Substitutions in a nanobody against molybdopterin converting factor subunit 1

The nanobody covered a surface of bacterial molybdopterin converting factor, subunit 1, where hydrophobic strand residues lay between an acidic loop and the proline-containing C-terminal tail. The structures and binding effects described here, however plausible, were computed rather than measured.

Target sequence: MKIEIRLFATFREGRFKKEVWDLPEGTKVIDVLNRLGIKPEEIAILLVNGLDAEPDRVLKDGDYISLFPPVGGG

Starting nanobody: QWQLVESGGGLVQAGGSLRLSCTASGFPVSSVRMGWYRQTAGNEREWVAFILPNGGTLYADSVKGRFTISRDNAKNTVYLQMNSLKPEDTAVYYCAARDKAAGRTSWGQGTPVTVSS

This is the structural model for those sequences.
């Protein structure tokens, strides 16, 4: 299945802004985070298809994930 | 029970400005992530801007530099200042409050914005 990953702010550093990954059926958001090297506690906002989601969410073909780190003081 | 009431929408010419307001009751706006979403006909709601409890702000790429989210804790109100408006900004705008402990989002009823060319 194809999943689009959108990274914001400091999550882009050393990575990418947007990529499409081909992943096995049944892949969860947490599996994507592990591959990115991002821990759930580092994430301020986690969205799937523009709506808030949890790391245990099972992904579907065509889903897109948006990840935002904490934005301290500006 | 959490309630959100949006206001300030309307008709504006391209290049113009509008200020949306969202007054909250049942919780302090400073205690949760507040945000604005928008929805065009036939499409899903899309994220526009967030303001975090610590005051940090985030913007969708399509509005960055043109829109500003802010809050007035004394009035328990969140604002979206929309400048340099484009016809593409035409949508119903929704205020949202994230109740992270309950795992849900509270929504307002929406305020329509039309940007004419």
């Amino acid at each position: 299945m194809k999943i689009e990953i959108r990274l914001f702010a400091t999550f882009r550093e050393g990575r990418f802004k947007k990529e499409v990954w081909d992943l096995p059926e049944g892949t969860k958001v947490i599996d994507v985070l592990n591959r990115l090297g991002i821990k759930p506690e580092e994430i301020a906002i986690l969205l799937v298809n523009g709506l808030d989601a949890e790391p245990d969410r099972v992904l579907k073909d065509g889903d897109y994930i948006s990840l935002f780190p904490p934005v301290g003081g500006g | 029970q959490w309630q959100l009431v949006e206001s300030g929408g309307g008709l504006v010419q391209a290049g113009g400005s509008l200020r949306l307001s969202c007054t909250a009751s049942g919780f302090p706006v400073s205690s949760v992530r507040m945000g604005w979403y928008r929805q065009t006909a036939g499409n899903e709601r899309e994220w526009v801007a967030f303001i975090l409890p610590n005051g940090g702000t985030l913007y969708a790429d399509s509005v960055k530099g043109r829109f500003t989210i802010s809050r007035d804790n004394a009035k328990n109100t969140v604002y979206l200042q929309m400048n340099s408006l484009k016809p593409e900004d035409t949508a119903v705008y929704y205020c949202a409050a994230r109740d992270k402990a309950a795992g849900r989002t509270s929504w307002g009823q929406g305020t329509p914005v039309t940007v004419s060319s």

Residues are numbered sequentially along each chain, not by an antibody scheme. Initially, binder W47, F50, L52 and L58 covered a patch formed by target I45, L47, F68 and V71. Binder R33 and R98 formed salt bridges with target D52, and R98 also paired with target E54. Each mutant was made from, and compared with, the best design so far, called the baseline.

1. Together, R33Q and R98Y were expected to weaken the complex. The two arginines, in CDR1 and CDR3, had supplied the salt bridges to the target's acidic loop. Losing both charges may have been costly, but the mutant could not be placed reliably on the target, and neither substitution could be blamed alone.

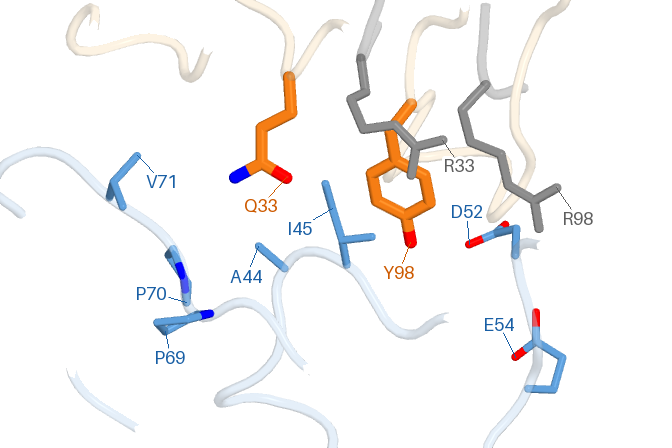
R33Q and R98Y near target I45, D52 and E54, with old side chains in gray, new ones in orange and target residues in blue. These views use one predicted model apiece and draw its polar contacts as dashes; the text counts only contacts that most of the models share.

2. The R98N mutant roughly kept its predicted affinity, and the baseline stood. Asparagine gave up the salt bridges to target D52 and E54 and only grazed D52, while binder Y37 gained a hydrogen bond to the backbone of target G50. The bridges apparently either contributed little or were compensated for.

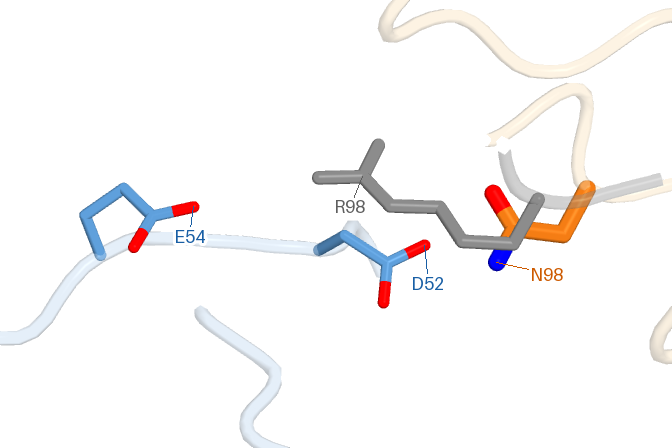
R98N beside target D52 and E54.

3. With T105H, computed affinity probably stayed level with the baseline, and the substitution was not kept. In CDR3, threonine had only brushed target D52, whereas histidine rested against it and formed a hydrogen bond. Binder Y37 also bonded to the backbone of target G50, but binder R98 lost its bridge to target E54, perhaps cancelling the gains.

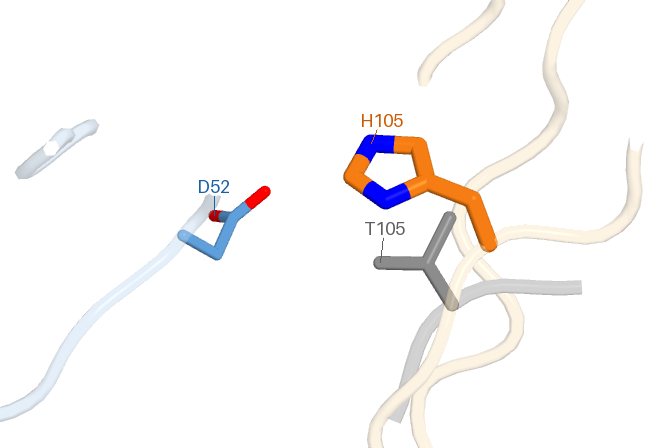
T105H beside target D52.

4. T57V was predicted to leave the binder about as potent as the baseline, which was retained. This CDR2 threonine had scarcely reached target V71, and valine made no lasting contact, so the lost hydroxyl group probably mattered little.

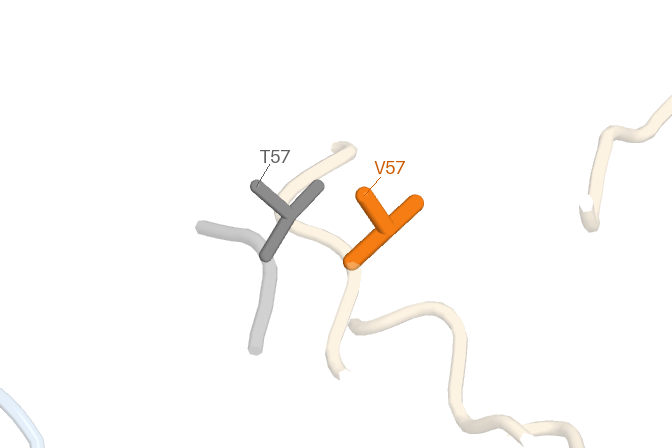
T57V, with no target residue near enough to be drawn.

5. With F50W and N54M, the modelled interaction was disfavoured. In CDR2, F50 had lain against target I45 and L47, and N54 had hydrogen-bonded to the backbone of target V71. Tryptophan may have crowded the patch, and methionine lacks asparagine's amide, but no dependable structure emerged to distinguish these explanations.

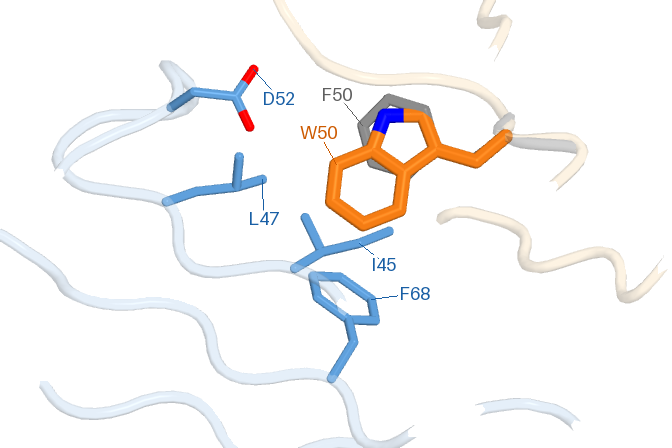
F50W, laid onto the earlier design's pose, near target I45, L47, D52 and F68.

6. The pair F50I and L58F was computed to be about affinity-neutral and was not adopted. Isoleucine kept contact with target I45 but lost L47, while phenylalanine kept target I45 and F68 but lost V71. Binder L52 also reached target I45, suggesting that hydrophobic contact had been redistributed without net benefit.

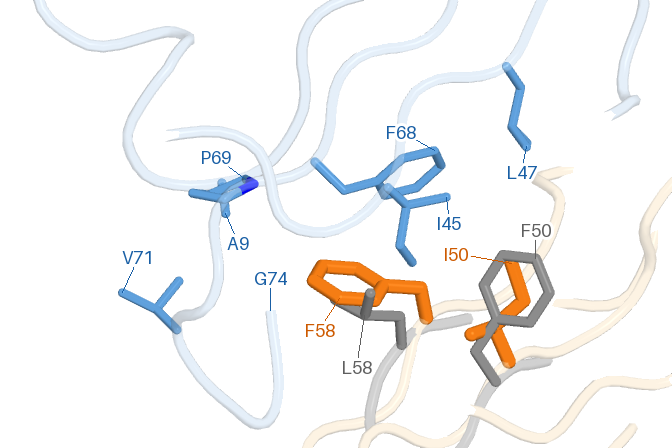
F50I and L58F among target I45, L47, F68 and V71.

7. L58Y and T105V were expected to strengthen the complex greatly, and this mutant became the baseline. In CDR2, tyrosine retained leucine's contacts with target F68 and V71, exchanged target I45 for A9, and hydrogen-bonded to the backbone of target P69. Valine settled against target D52, and binder L52 gained target A44 and I45. A ring tipped with a hydroxyl group plausibly suited a hydrophobic patch edged by exposed backbone, although this mutant did not separate the two substitutions.

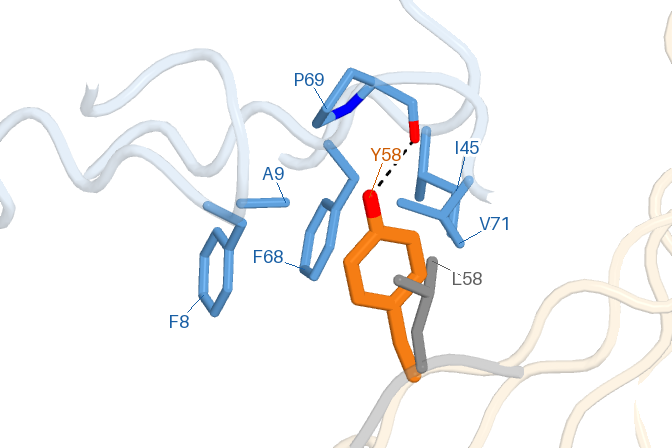
L58Y among target A9, F68, P69 and V71.

8. The G56Q and T57F mutant lost predicted affinity. In CDR2, glycine had only skimmed the target's tail, whereas glutamine contacted target V71 and bonded to the backbone of G72. Phenylalanine found no stable partner, and binder Y58 lost its contact with target V71. The new contacts may have displaced a more useful one.

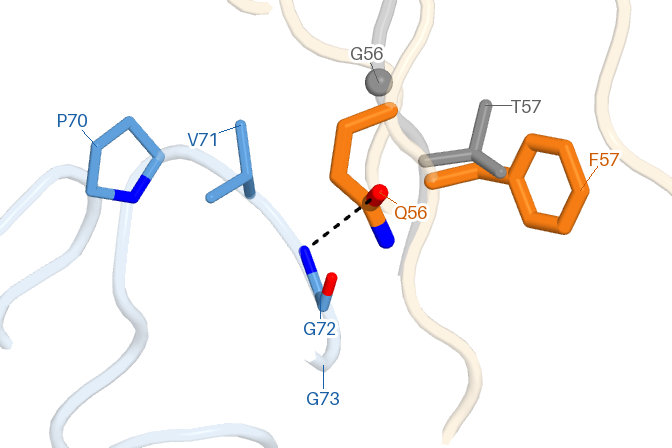
G56Q and T57F near target P70, V71, G72 and G73.

9. With V105K, computed affinity probably sank below the baseline. Lysine replaced valine's packing against target D52 with a salt bridge, and binder N54 and Y58 gained contacts with the target's tail. These gains did not explain the decline, though a further positive charge may have been unwelcome where binder R33 and R98 already engaged the same aspartate.

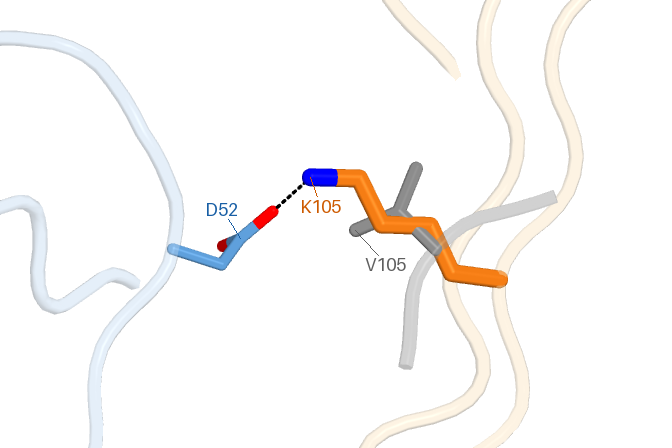
V105K beside target D52.

10. R33H and G56L were predicted to render the binder far less potent than the baseline. Binder R33 had lain on target I45 and paired with target D52, while binder G56 had sat at the edge of the target's tail. No reliable binding arrangement was found. The shorter, mostly uncharged histidine probably could not replace arginine, but leucine's bulk may also have contributed.

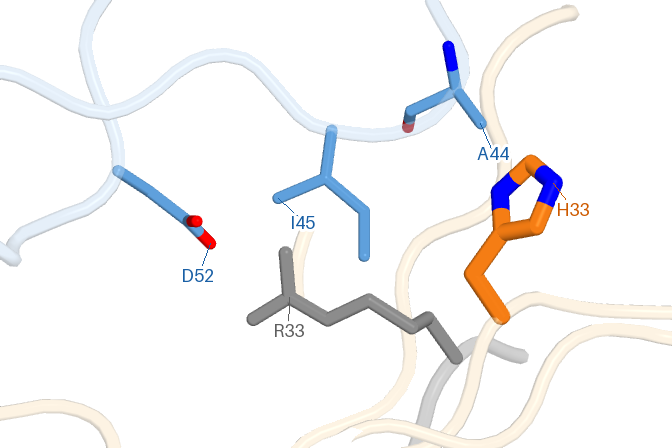
R33H near target A44, I45 and D52.

11. With G103K, the modelled interaction was favoured, and the substitution joined L58Y and T105V in the baseline. This CDR3 glycine had made no persistent contact, whereas lysine reached target E54 and lay against it. No salt bridge was seen, but a long, positive side chain plausibly complemented the acidic loop.

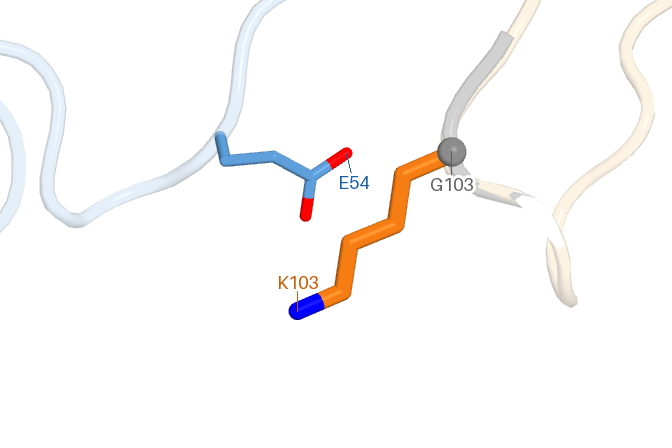
G103K beside target E54.

12. R33Y was computed to be strongly affinity-reducing. Tyrosine kept contact with target I45 and added A44, and binder F50 gained target F68, but the salt bridge to target D52 disappeared. Extra packing apparently could not replace that charge pair, in keeping with both earlier mutants that lacked R33.

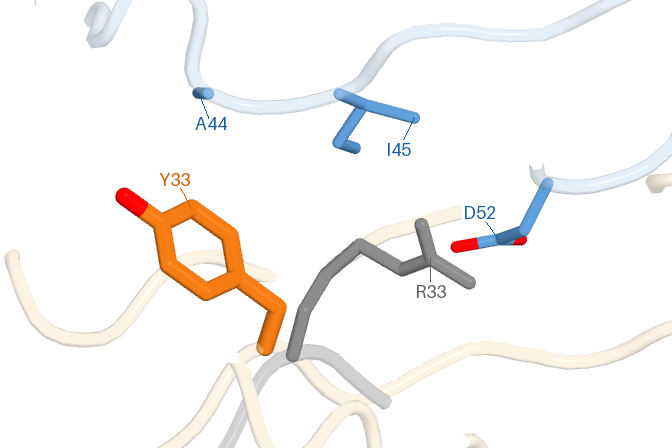
R33Y near target A44, I45 and D52.

13. Y58H was expected to weaken the complex greatly. Histidine preserved the hydrogen bond to the backbone of target P69 and the contact with F68, but exchanged target A9 and V71 for G72. Binder K64 also came near the like-charged target R12. The hydrogen bond therefore seemed insufficient without the packing of tyrosine's larger ring.

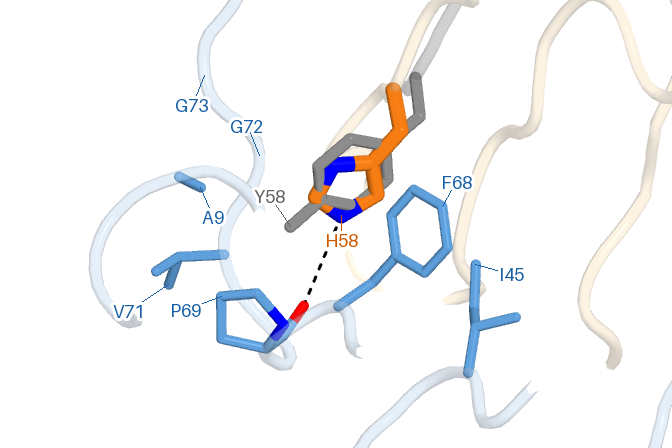
Y58H among target A9, F68, P69, V71 and G72.

14. The K103R mutant kept about the same predicted affinity, so lysine stayed in the baseline. Arginine still lay against target E54 and added salt bridges to target E54 and D56. Such bridges may repay little more than the cost of removing water from the charges and ordering a flexible side chain.

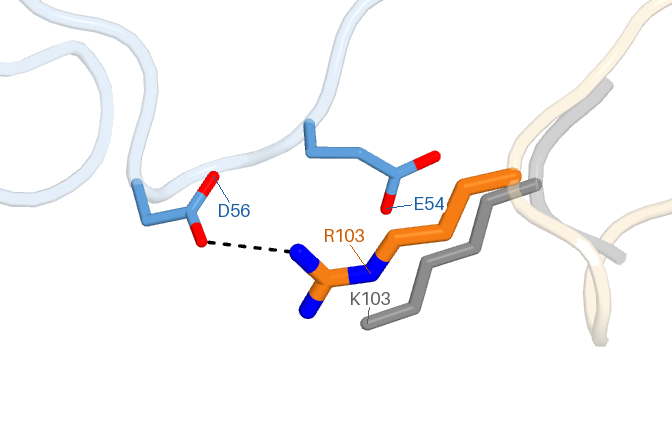
K103R beside target E54 and D56.

15. With L52W and K103Y, computed affinity probably sank far below the baseline. Binder L52, in CDR2, had fitted against target A44, I45 and P70, and binder K103 against target E54. The mutant's position on the target was uncertain, leaving excess bulk at 52 and lost charge at 103 as possible causes.

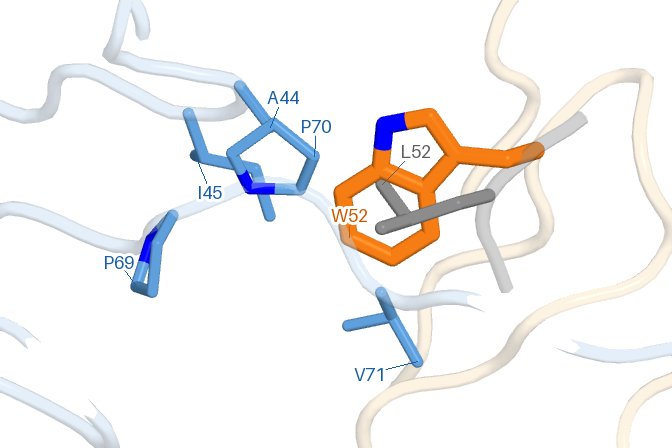
L52W near target A44, I45, P70 and V71.

16. V105T was predicted to render the binder more potent than the baseline, and this return to the starting residue was carried forward. Threonine hydrogen-bonded to target D52 where valine had only packed, although binder R98 lost its salt bridge to that residue. A small hydroxyl-bearing side chain plausibly suited the carboxylate better. The result also suggested that L58Y had driven the gain in mutant 7.

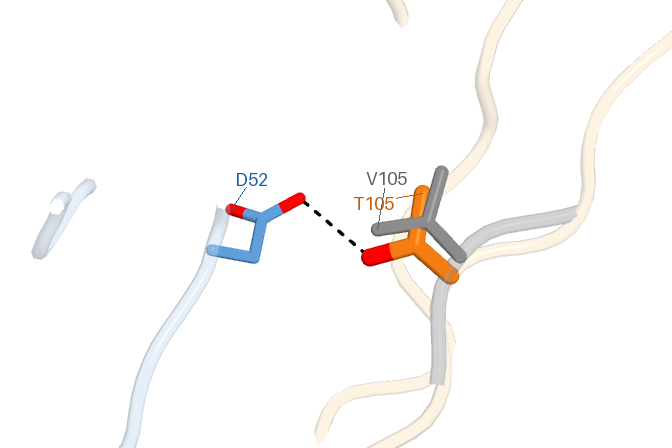
V105T beside target D52.

17. With R98D, the modelled interaction was strongly disfavoured. Arginine had rested on target D52 and paired with target E54, whereas aspartate put a negative charge close to D52. Because neutral asparagine had been tolerated in an earlier baseline, repulsion was a likelier cause than the missing salt bridge alone.

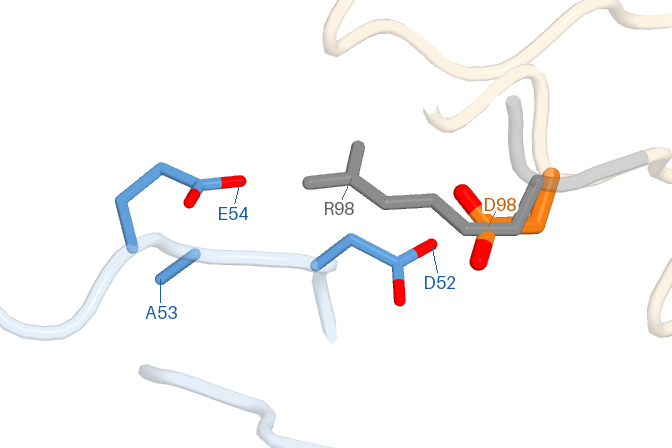
R98D near target D52, A53 and E54.

18. L52F was computed to be affinity-reducing. Phenylalanine retained target A44 and I45 but exchanged P70 for V71, while binder N54 and Y58 gained contacts with target G73 and I45, respectively. The contacts gave no clear cause, but this result and the mutant containing L52W were both consistent with a site that fitted leucine better than an aromatic ring.

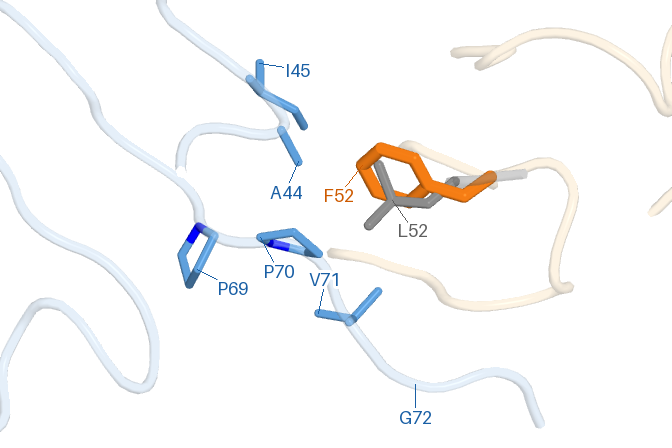
L52F among target A44, I45, P70 and V71.

The best design overall was mutant 16. It differed from the start only by L58Y and G103K, and was predicted to bind far better, with a confidently modelled interface.

Final nanobody: QWQLVESGGGLVQAGGSLRLSCTASGFPVSSVRMGWYRQTAGNEREWVAFILPNGGTYYADSVKGRFTISRDNAKNTVYLQMNSLKPEDTAVYYCAARDKAAKRTSWGQGTPVTVSS

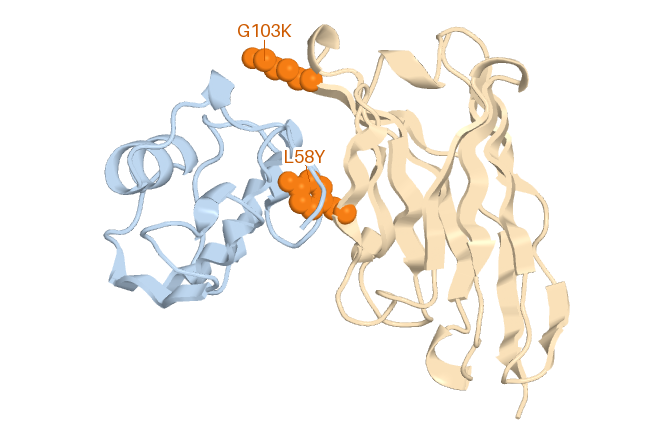
The final complex, with the target in pale blue, the binder in pale orange and the side chains introduced by L58Y and G103K as orange spheres.

On the target's hydrophobic patch, the predictions favoured tyrosine at binder position 58, packing against target A9, F68 and V71 while bonding to the backbone of P69, and leucine at 52, against target A44, I45 and P70. Binder F50 covered target I45 and L47. The framework residues W47 and W107, never varied, completed the nonpolar contact, the first on target F8, L47 and F68 and the second on target L51.

At the acidic loop, the predictions favoured arginine at binder position 33 to pair with target D52, a small hydrogen-bonding threonine at 105, and lysine or arginine at 103 beside target E54. Position 98 accepted arginine or a neutral amide. The changes to avoid were removal of R33, negative charge at 98, lysine at 105, histidine at 58 and aromatic bulk at 52. Added contacts or salt bridges did not by themselves ensure better predicted binding.